# A nanobody against glutaredoxin

Glutaredoxin, the target: MAKVEIYTTPFCPYCERAKALLARKGIAFEEKDAPHGSQARRDAIERSGGRTTVPQIFIDGRAVGGSDDLAALERAGKLDALLTGQSGSP

Starting nanobody: EVQLVESGGGLVQPGGSLTLSCAASGSTSSIDVMAWYRQAPGKKRELVAGIFRDGDIFYMDSVKGRFTISRDNAKNSVYLQMNSLRAEDTAVYYCAAFGRREDIPKYWGQGTLVTVSS

Predicted complex (target, then binder):
């Protein structure tokens, strides 16, 4: 099972959309509260390579991006493989 | 510039129903999410429910199954149907609007009071 982390705030609709997608797929995730100005927000910015908004999603430590990026992986049929550790071979 | 005007608040008994409305006016093409928040006396403002421009809807757990959000694009309006109201639903309810990918609301309404009391 892949380790999934998501940085959020309680006031963010895109965070709720991202969490709903993960929950619908039955995926456990660690939610990290990251309000503006917090250390967790600074960590999210650093780990994402400069993205300043939430949500920011990490799968096995790799930055996936935000809600739109997670949804794009699901639409492309690629999210399940990332979550199970089954990456495609070239 | 966008203005948001809420209406429909009032006094209702436990178990009762109310419908809140939020009418948006102005340059509304920049709005991607319309959401309802509420603030009870002495508590922080909390997210309740929202609807995305693409039609995706979310509800916070405290209101799932009791509240329904909908919209009328012709009227630039969003509605919150509140059923099975409880005393803990008593709050000022605020409409808020977000631009695309924003994690802070761009616009807020003035609020409408809902009181659930015997």
């Amino acid at each position: 099972m892949a380790k999934v982390e998501i940085y959020t705030t309680p006031f963010c609709p895109y965070c709720e959309r991202a969490k709903a997608l993960l929950a619908r797929k039955g995926i456990a995730f660690e939610e990290k509260d990251a309000p503006h100005g917090s250390q967790a927000r600074r960590d999210a910015i650093e780990r994402s390579g400069g993205r300043t908004t939430v949500p920011q999603i990490f799968i096995d430590g790799r930055a996936v991006g935000g809600s739109d990026d997670l949804a794009a992986l699901e639409r492309a049929g690629k999210l399940d493989a990332l979550l199970t550790g089954q990456s495609g071979s070239p | 510039e966008v203005q948001l005007v809420e209406s429909g608040g009032g006094l209702v008994q436990p178990g009762g129903s109310l419908t809140l409305s939020c009418a948006a006016s102005g340059s509304t093409s920049s709005i991607d999410v319309m959401a309802w928040y509420r603030q009870a006396p002495g508590k922080k403002r909390e997210l309740v429910a929202g609807i995305f421009r693409d039609g995706d809807i979310f509800y916070m757990d405290s209101v799932k199954g009791r509240f329904t959000i909908s919209r009328d694009n012709a009227k630039n309006s969003v509605y919150l149907q509140m059923n099975s109201l409880r005393a803990e639903d008593t709050a000022v309810y605020y409409c808020a609007a977000f631009g695309r990918r924003e994690d802070i609301p761009k616009y807020w309404g003035q609020g409408t009071l809902v009181t659930v009391s015997s």

The site centred on the target's Phe11, Cys12, Pro13 and Tyr14. Around them lay Glu16, Arg17, Asp68 and a patch formed by His36, Arg41, Thr53 and Val54.

All structures and outcomes here were computed, and none came from an assay. Numbering runs sequentially along each chain and follows no antibody scheme. Each round was compared with its parent, the best design up to that point, and every swap was in the binder.

## The loops around target Pro13 and Tyr14

Round 1 swapped Asp32 to Ile, Phe52 to Tyr and Arg101 to Asn. Asp32 had hydrogen-bonded to target Tyr14, and Phe52 had rested against target Pro13, Tyr14 and Arg17. Arg101 had made a backbone hydrogen bond to Tyr14 and a salt bridge with target Asp68. Against the parent, the variant was predicted to bind more weakly. Tyr52 and binder Gly99 made new hydrogen bonds, but Ile32 only grazed Tyr14 and Asn101 lacked the salt bridge. No single swap could be blamed.

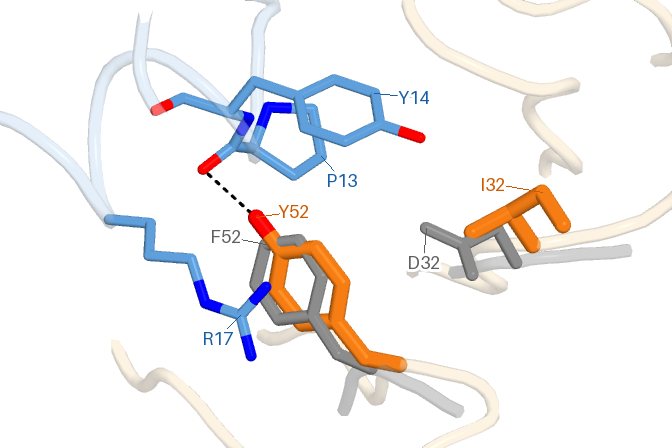
Phe52 to Tyr and Asp32 to Ile, with old side chains in gray, new ones in orange, and target Pro13, Tyr14 and Arg17 in blue. Each close-up shows one of several predicted models, with close polar atoms joined by dashes; a bond that most other predictions lack is treated as absent in the text.

Round 2 swapped Asp54 to Ser, Phe98 to Ile and Arg101 to Phe. Asp54 had paired with target Arg17, Phe98 had touched target Pro13, and Arg101 had held target Tyr14 and Asp68. The predicted effect on binding was negative. Ile98 still reached Pro13, but both salt bridges and the backbone bond from position 101 were gone. New packing against target Phe11 apparently did not compensate.

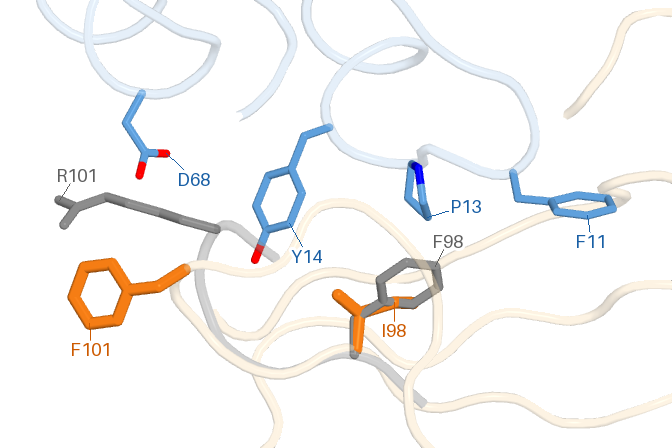
Phe98 to Ile and Arg101 to Phe, with target Phe11, Pro13, Tyr14 and Asp68.

Round 3 swapped Asp32 to Ser, Phe52 to Val and Asp103 to Lys. Asp32 and Phe52 had both met target Tyr14. Asp103 had lain against target Cys12, Thr53 and Val54, paired with Arg41, and hydrogen-bonded to His36 and the Val54 backbone. Following these swaps, the binder was expected to bind far less tightly. No reliable pose emerged, though a lysine facing target Arg41 could plausibly have been repelled.

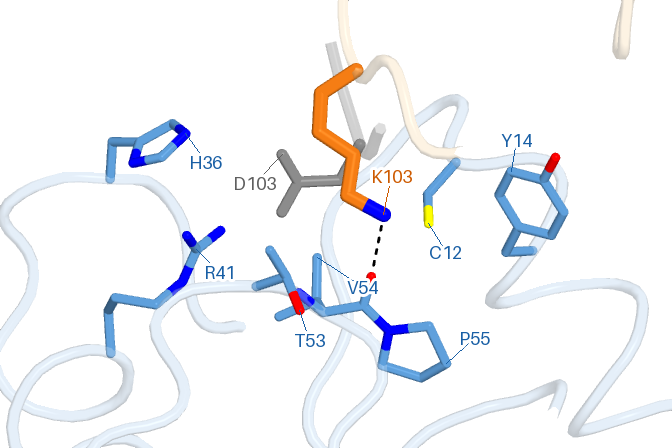
Asp103 to Lys, with target Cys12, His36, Arg41, Thr53 and Val54.

Round 4 swapped Phe52 to Asp, Phe98 to Lys and Arg100 to Asn. Both rings had packed against target Pro13, and Arg100 had formed a salt bridge with target Asp68. So altered, the binder was modelled as binding far less readily. It could not be placed with confidence. Charged groups probably made poor neighbours for the nonpolar proline ring.

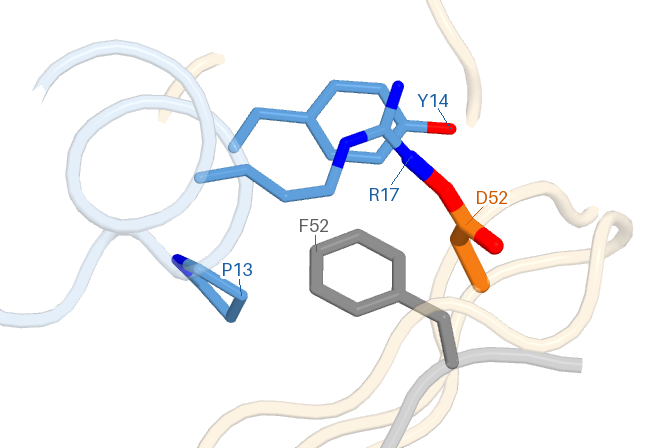
Phe52 to Asp, with target Pro13, Tyr14 and Arg17.

Round 5 swapped only Phe52 to Asp, replacing the ring that lay on target Pro13, Tyr14 and Arg17. In brief, the prediction was far worse. Again there was no trustworthy pose, so this swap alone sufficed for a loss like that of round 4. A short carboxylate likely could not replace the ring's broad surface and was costly to bury.

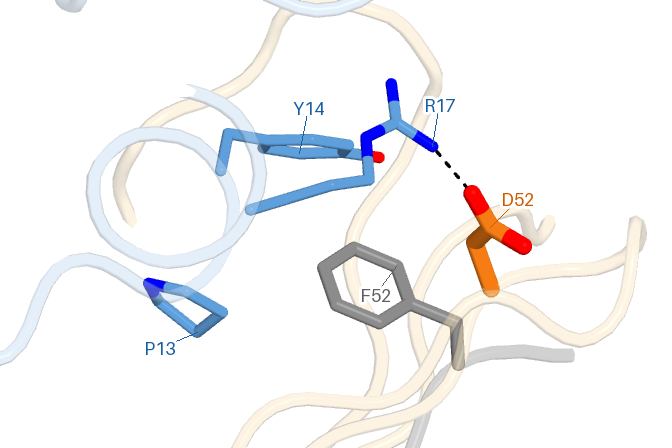
Phe52 to Asp as a single swap, beside target Pro13, Tyr14 and Arg17.

## CDR3 and its neighbours across the site

Round 6 swapped Arg101 to Gly. The arginine had bonded to target Tyr14 through its backbone and to target Asp68 through its side chain. Compared with the parent, the variant was predicted to bind more tightly, and it became the new parent. Gly101 kept the backbone bond, while the salt bridge vanished, as did the bond from binder Asp103 to target His36. These contacts did not explain the gain. Removing a bulky charge next to binder Arg100 may have eased the loop.

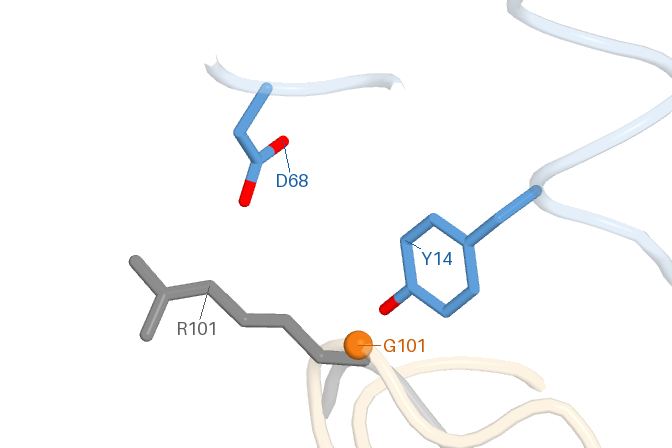
Arg101 to Gly, with target Tyr14 and Asp68.

Round 7 swapped Phe52, Phe98 and Asp103 each to Tyr. The phenylalanines had shared target Pro13, and Asp103 had engaged target Arg41 and the Val54 backbone. The computed effect on binding was strongly negative. Without a dependable pose, the cause remained uncertain, but a large neutral ring at 103 could not have kept the salt bridge.

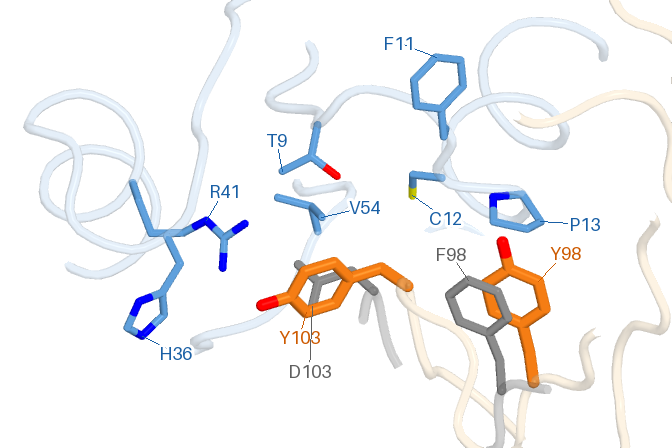
Asp103 to Tyr and Phe98 to Tyr, with target Phe11, Pro13, His36, Arg41 and Val54.

Round 8 swapped Asp32 to Glu, Phe58 to Trp and Phe98 to Tyr. Asp32 had bonded to target Tyr14, Phe58 had spanned target Pro13 and Glu16, and Phe98 had touched Pro13. After these swaps, predicted binding was much weaker. Tyr98 added a hydrogen bond to the target's Phe11 backbone, but Glu32 scarcely reached Tyr14, Trp58 left Pro13, and binder Met60 lost Glu16. The larger side chains may together have disturbed a close fit.

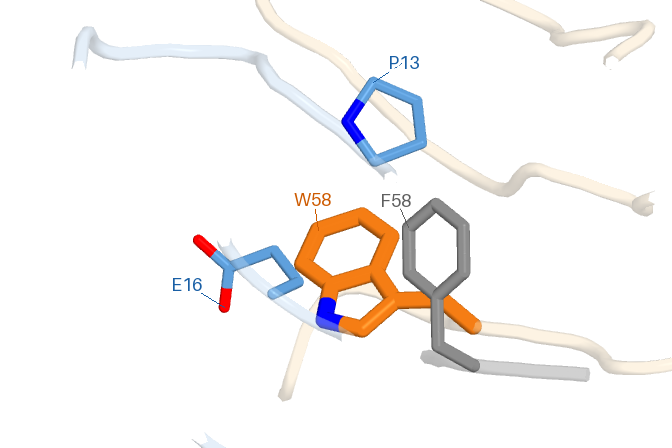
Phe58 to Trp, with target Pro13 and Glu16.

Round 9 swapped Thr28 to Ile, Asp103 to Glu and Ile104 to Asp. Thr28 had made no lasting contact, Asp103 had held target Arg41 and Val54, and Ile104 had brushed target His36. With these swaps, the binder was predicted to bind more readily, and all three were carried forward. Glu103 kept the salt bridge and backbone bond, and both it and Asp104 hydrogen-bonded to His36. Ile28 still had no steady partner. The His36 bonds were a plausible reason, although no swap was tested alone.

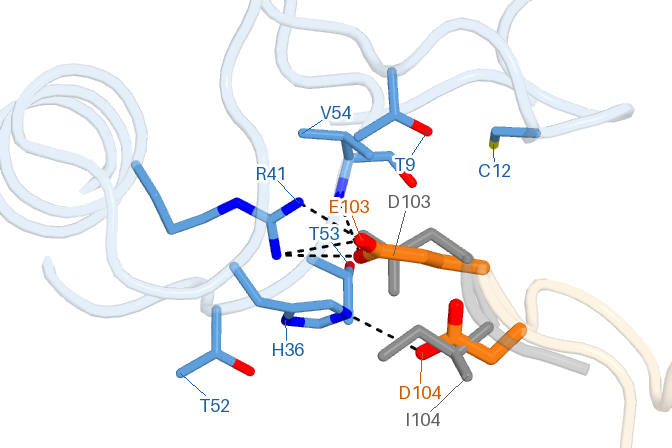
Asp103 to Glu and Ile104 to Asp, with target His36, Arg41, Thr53 and Val54.

## The edges at target Asp68 and Arg17

Round 10 swapped Gly101 to Gln, where glycine had offered only a backbone bond to target Tyr14. In a word, the prediction was neutral, and the parent kept Gly101. Glutamine preserved that bond, and it also touched and hydrogen-bonded to target Asp68. The cost of ordering a flexible side chain may have offset those contacts.

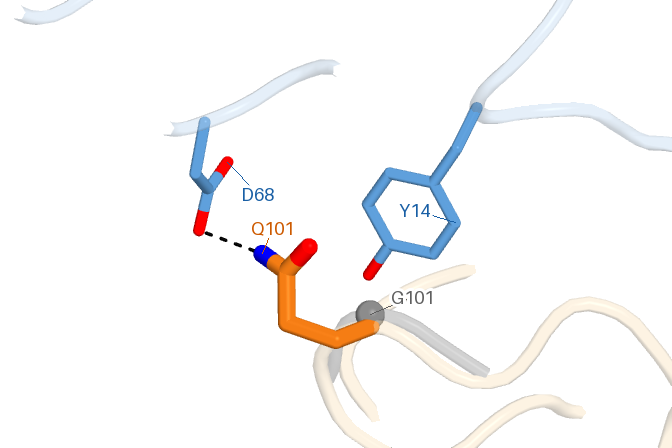
Gly101 to Gln, with target Tyr14 and Asp68.

Round 11 swapped Gly101 to Tyr, at the same backbone contact with target Tyr14. Set beside the parent, the variant was predicted to bind more weakly. Tyr101 kept the bond and leaned on target Tyr14 and Asp68, but binder Arg100 lost its salt bridge to Asp68. The rigid ring probably crowded a pairing that glutamine had left intact.

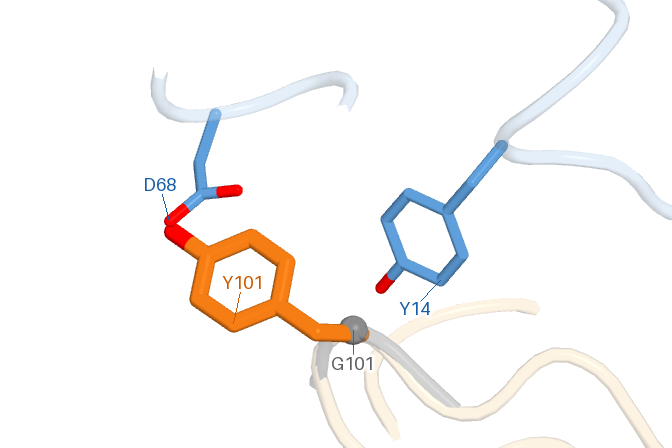
Gly101 to Tyr, with target Tyr14 and Asp68.

Round 12 swapped Asp54 to Lys, Phe58 to Asn and Gly101 to Arg. On the target, Asp54 had paired with Arg17, Phe58 had covered Pro13 and Glu16, and Gly101 had bonded to Tyr14. The modelled effect on binding was strongly negative. Asn58 kept its neighbours and bonded to the Pro13 backbone, but Lys54 found no stable contact and Arg101 only skimmed the surface. Binder Met60 and Arg100 also lost their partners. Reversing the charge opposite Arg17 likely contributed.

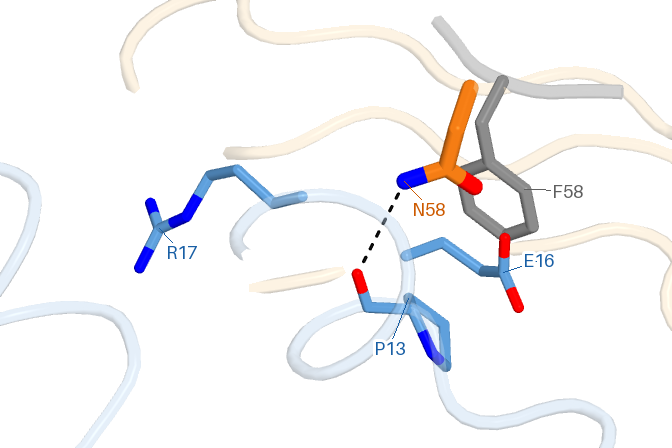
Phe58 to Asn, with target Pro13, Glu16 and Arg17.

## From target Pro13 to the Arg41 patch

Round 13 swapped Phe98 to Leu, where the ring had sat against target Pro13. Following this swap, the binder was expected to bind more tightly, and it became the parent. Leu98 held the same contact, and the binder's framework Leu47 now reached Pro13 too. A smaller nonpolar side chain may have let the surfaces settle closer.

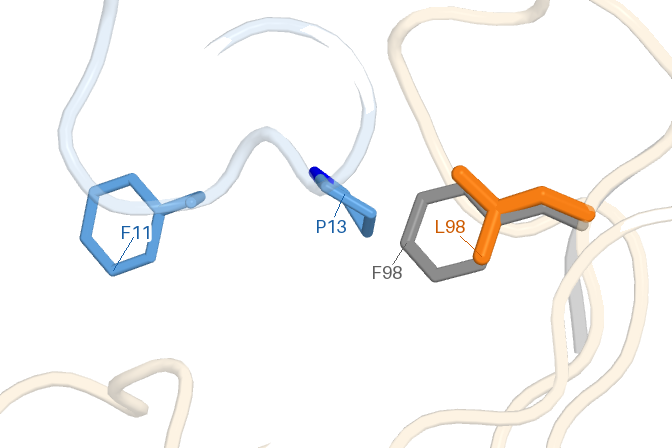
Phe98 to Leu, with target Phe11 and Pro13.

Round 14 swapped Val33 to Lys, Phe52 to Val and Glu103 to Asn. Val33 and Phe52 had covered target Pro13 and Tyr14, while Glu103 had engaged target His36, Arg41, Thr53 and Val54. The altered binder was predicted to bind far less readily. Its pose was too uncertain to read, but the swaps probably disrupted nonpolar packing and charge pairing at once.

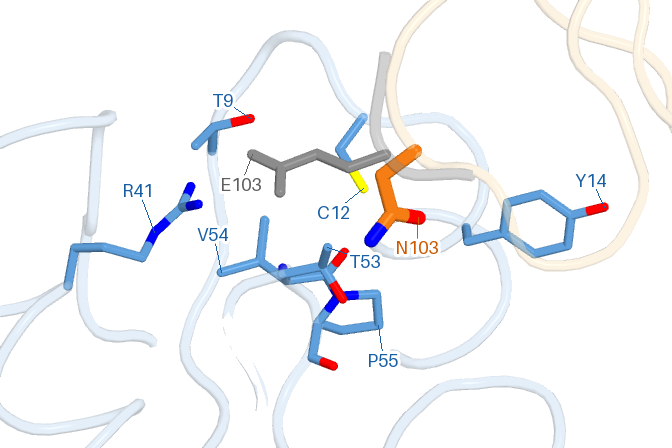
Glu103 to Asn, with the variant laid onto the parent's pose near target Cys12, Arg41, Thr53 and Val54.

Round 15 swapped only Glu103 to Leu. The glutamate had paired with target Arg41 and bonded to target His36 and the Val54 backbone. Summed up, the prediction was far worse. Leu103 merely rested on Val54, binder Asp104 lost His36, and binder Leu47 lost target Phe11. This patch appeared to need a carboxylate, for which nonpolar contact was no substitute.

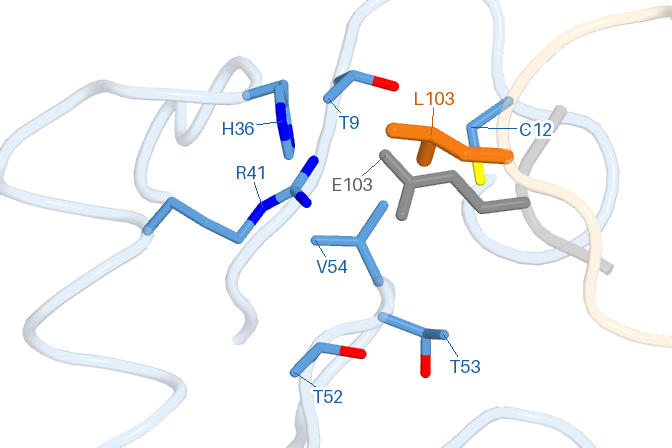
Glu103 to Leu, with target His36, Arg41, Thr53 and Val54.

Round 16 swapped Arg100 to Ile, Glu102 to Ile and Glu103 to Gln. Arg100 had paired with target Asp68, Glu102 had grazed target Tyr14, and Glu103 had held the Arg41 patch. Against the parent, the variant was predicted to bind far more weakly. Ile100 made no steady contact, Ile102 still grazed Tyr14, and binder Gly101 lost its backbone bond. Gln103 lay on target Thr53 and Val54 without the former polar bonds, suggesting that glutamate's shape alone was insufficient, though the other swaps may have contributed.

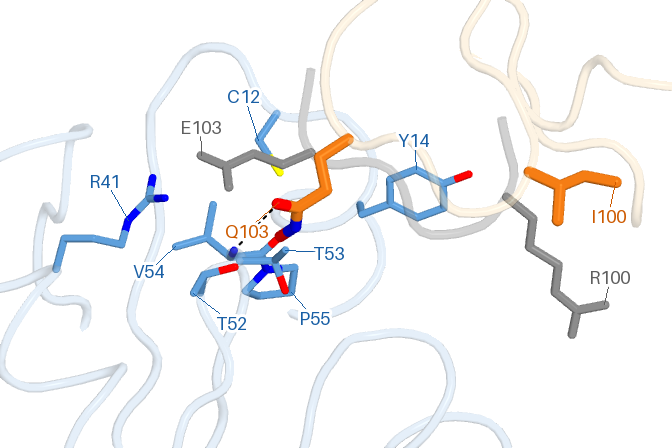
Glu103 to Gln and Arg100 to Ile, with target Tyr14, Arg41, Thr53 and Val54.

## The whole interface

The best design came from round 13 and was predicted to bind far better than the start. It carried Thr28 to Ile, Phe98 to Leu, Arg101 to Gly, Asp103 to Glu and Ile104 to Asp.

Final nanobody: EVQLVESGGGLVQPGGSLTLSCAASGSISSIDVMAWYRQAPGKKRELVAGIFRDGDIFYMDSVKGRFTISRDNAKNSVYLQMNSLRAEDTAVYYCAALGRGEEDPKYWGQGTLVTVSS

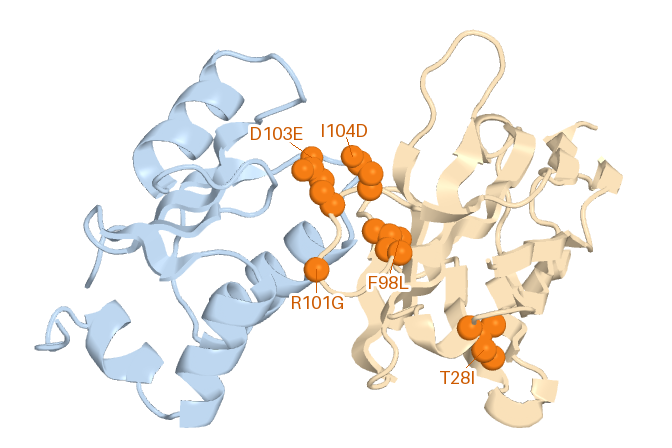
The final complex, with the target in pale blue, the binder in pale orange and side chains that differ from the start as orange spheres.

The predictions favored a nonpolar cover over target Phe11, Pro13 and Tyr14, built from binder Val33, Tyr37, Leu47, Phe52, Phe58 and Leu98, with leucine preferred to phenylalanine at 98. They also favored an acid at binder position 103, facing target Arg41 and the Val54 backbone. Single swaps gave the firmest evidence for keeping the ring at 52 and the acid at 103.

Around that core, the favored design matched binder Asp32 with target Tyr14, Asp54 and Asp56 with Arg17, Arg100 with Asp68, and Asp104 with His36, although none of these binder residues was swapped alone. Position 101 did best with glycine or glutamine, both of which kept the backbone bond to Tyr14 and left Arg100 paired. The predictions argued against an acid at 52, a bulky tyrosine or arginine at 101, and any loss of negative charge at 103.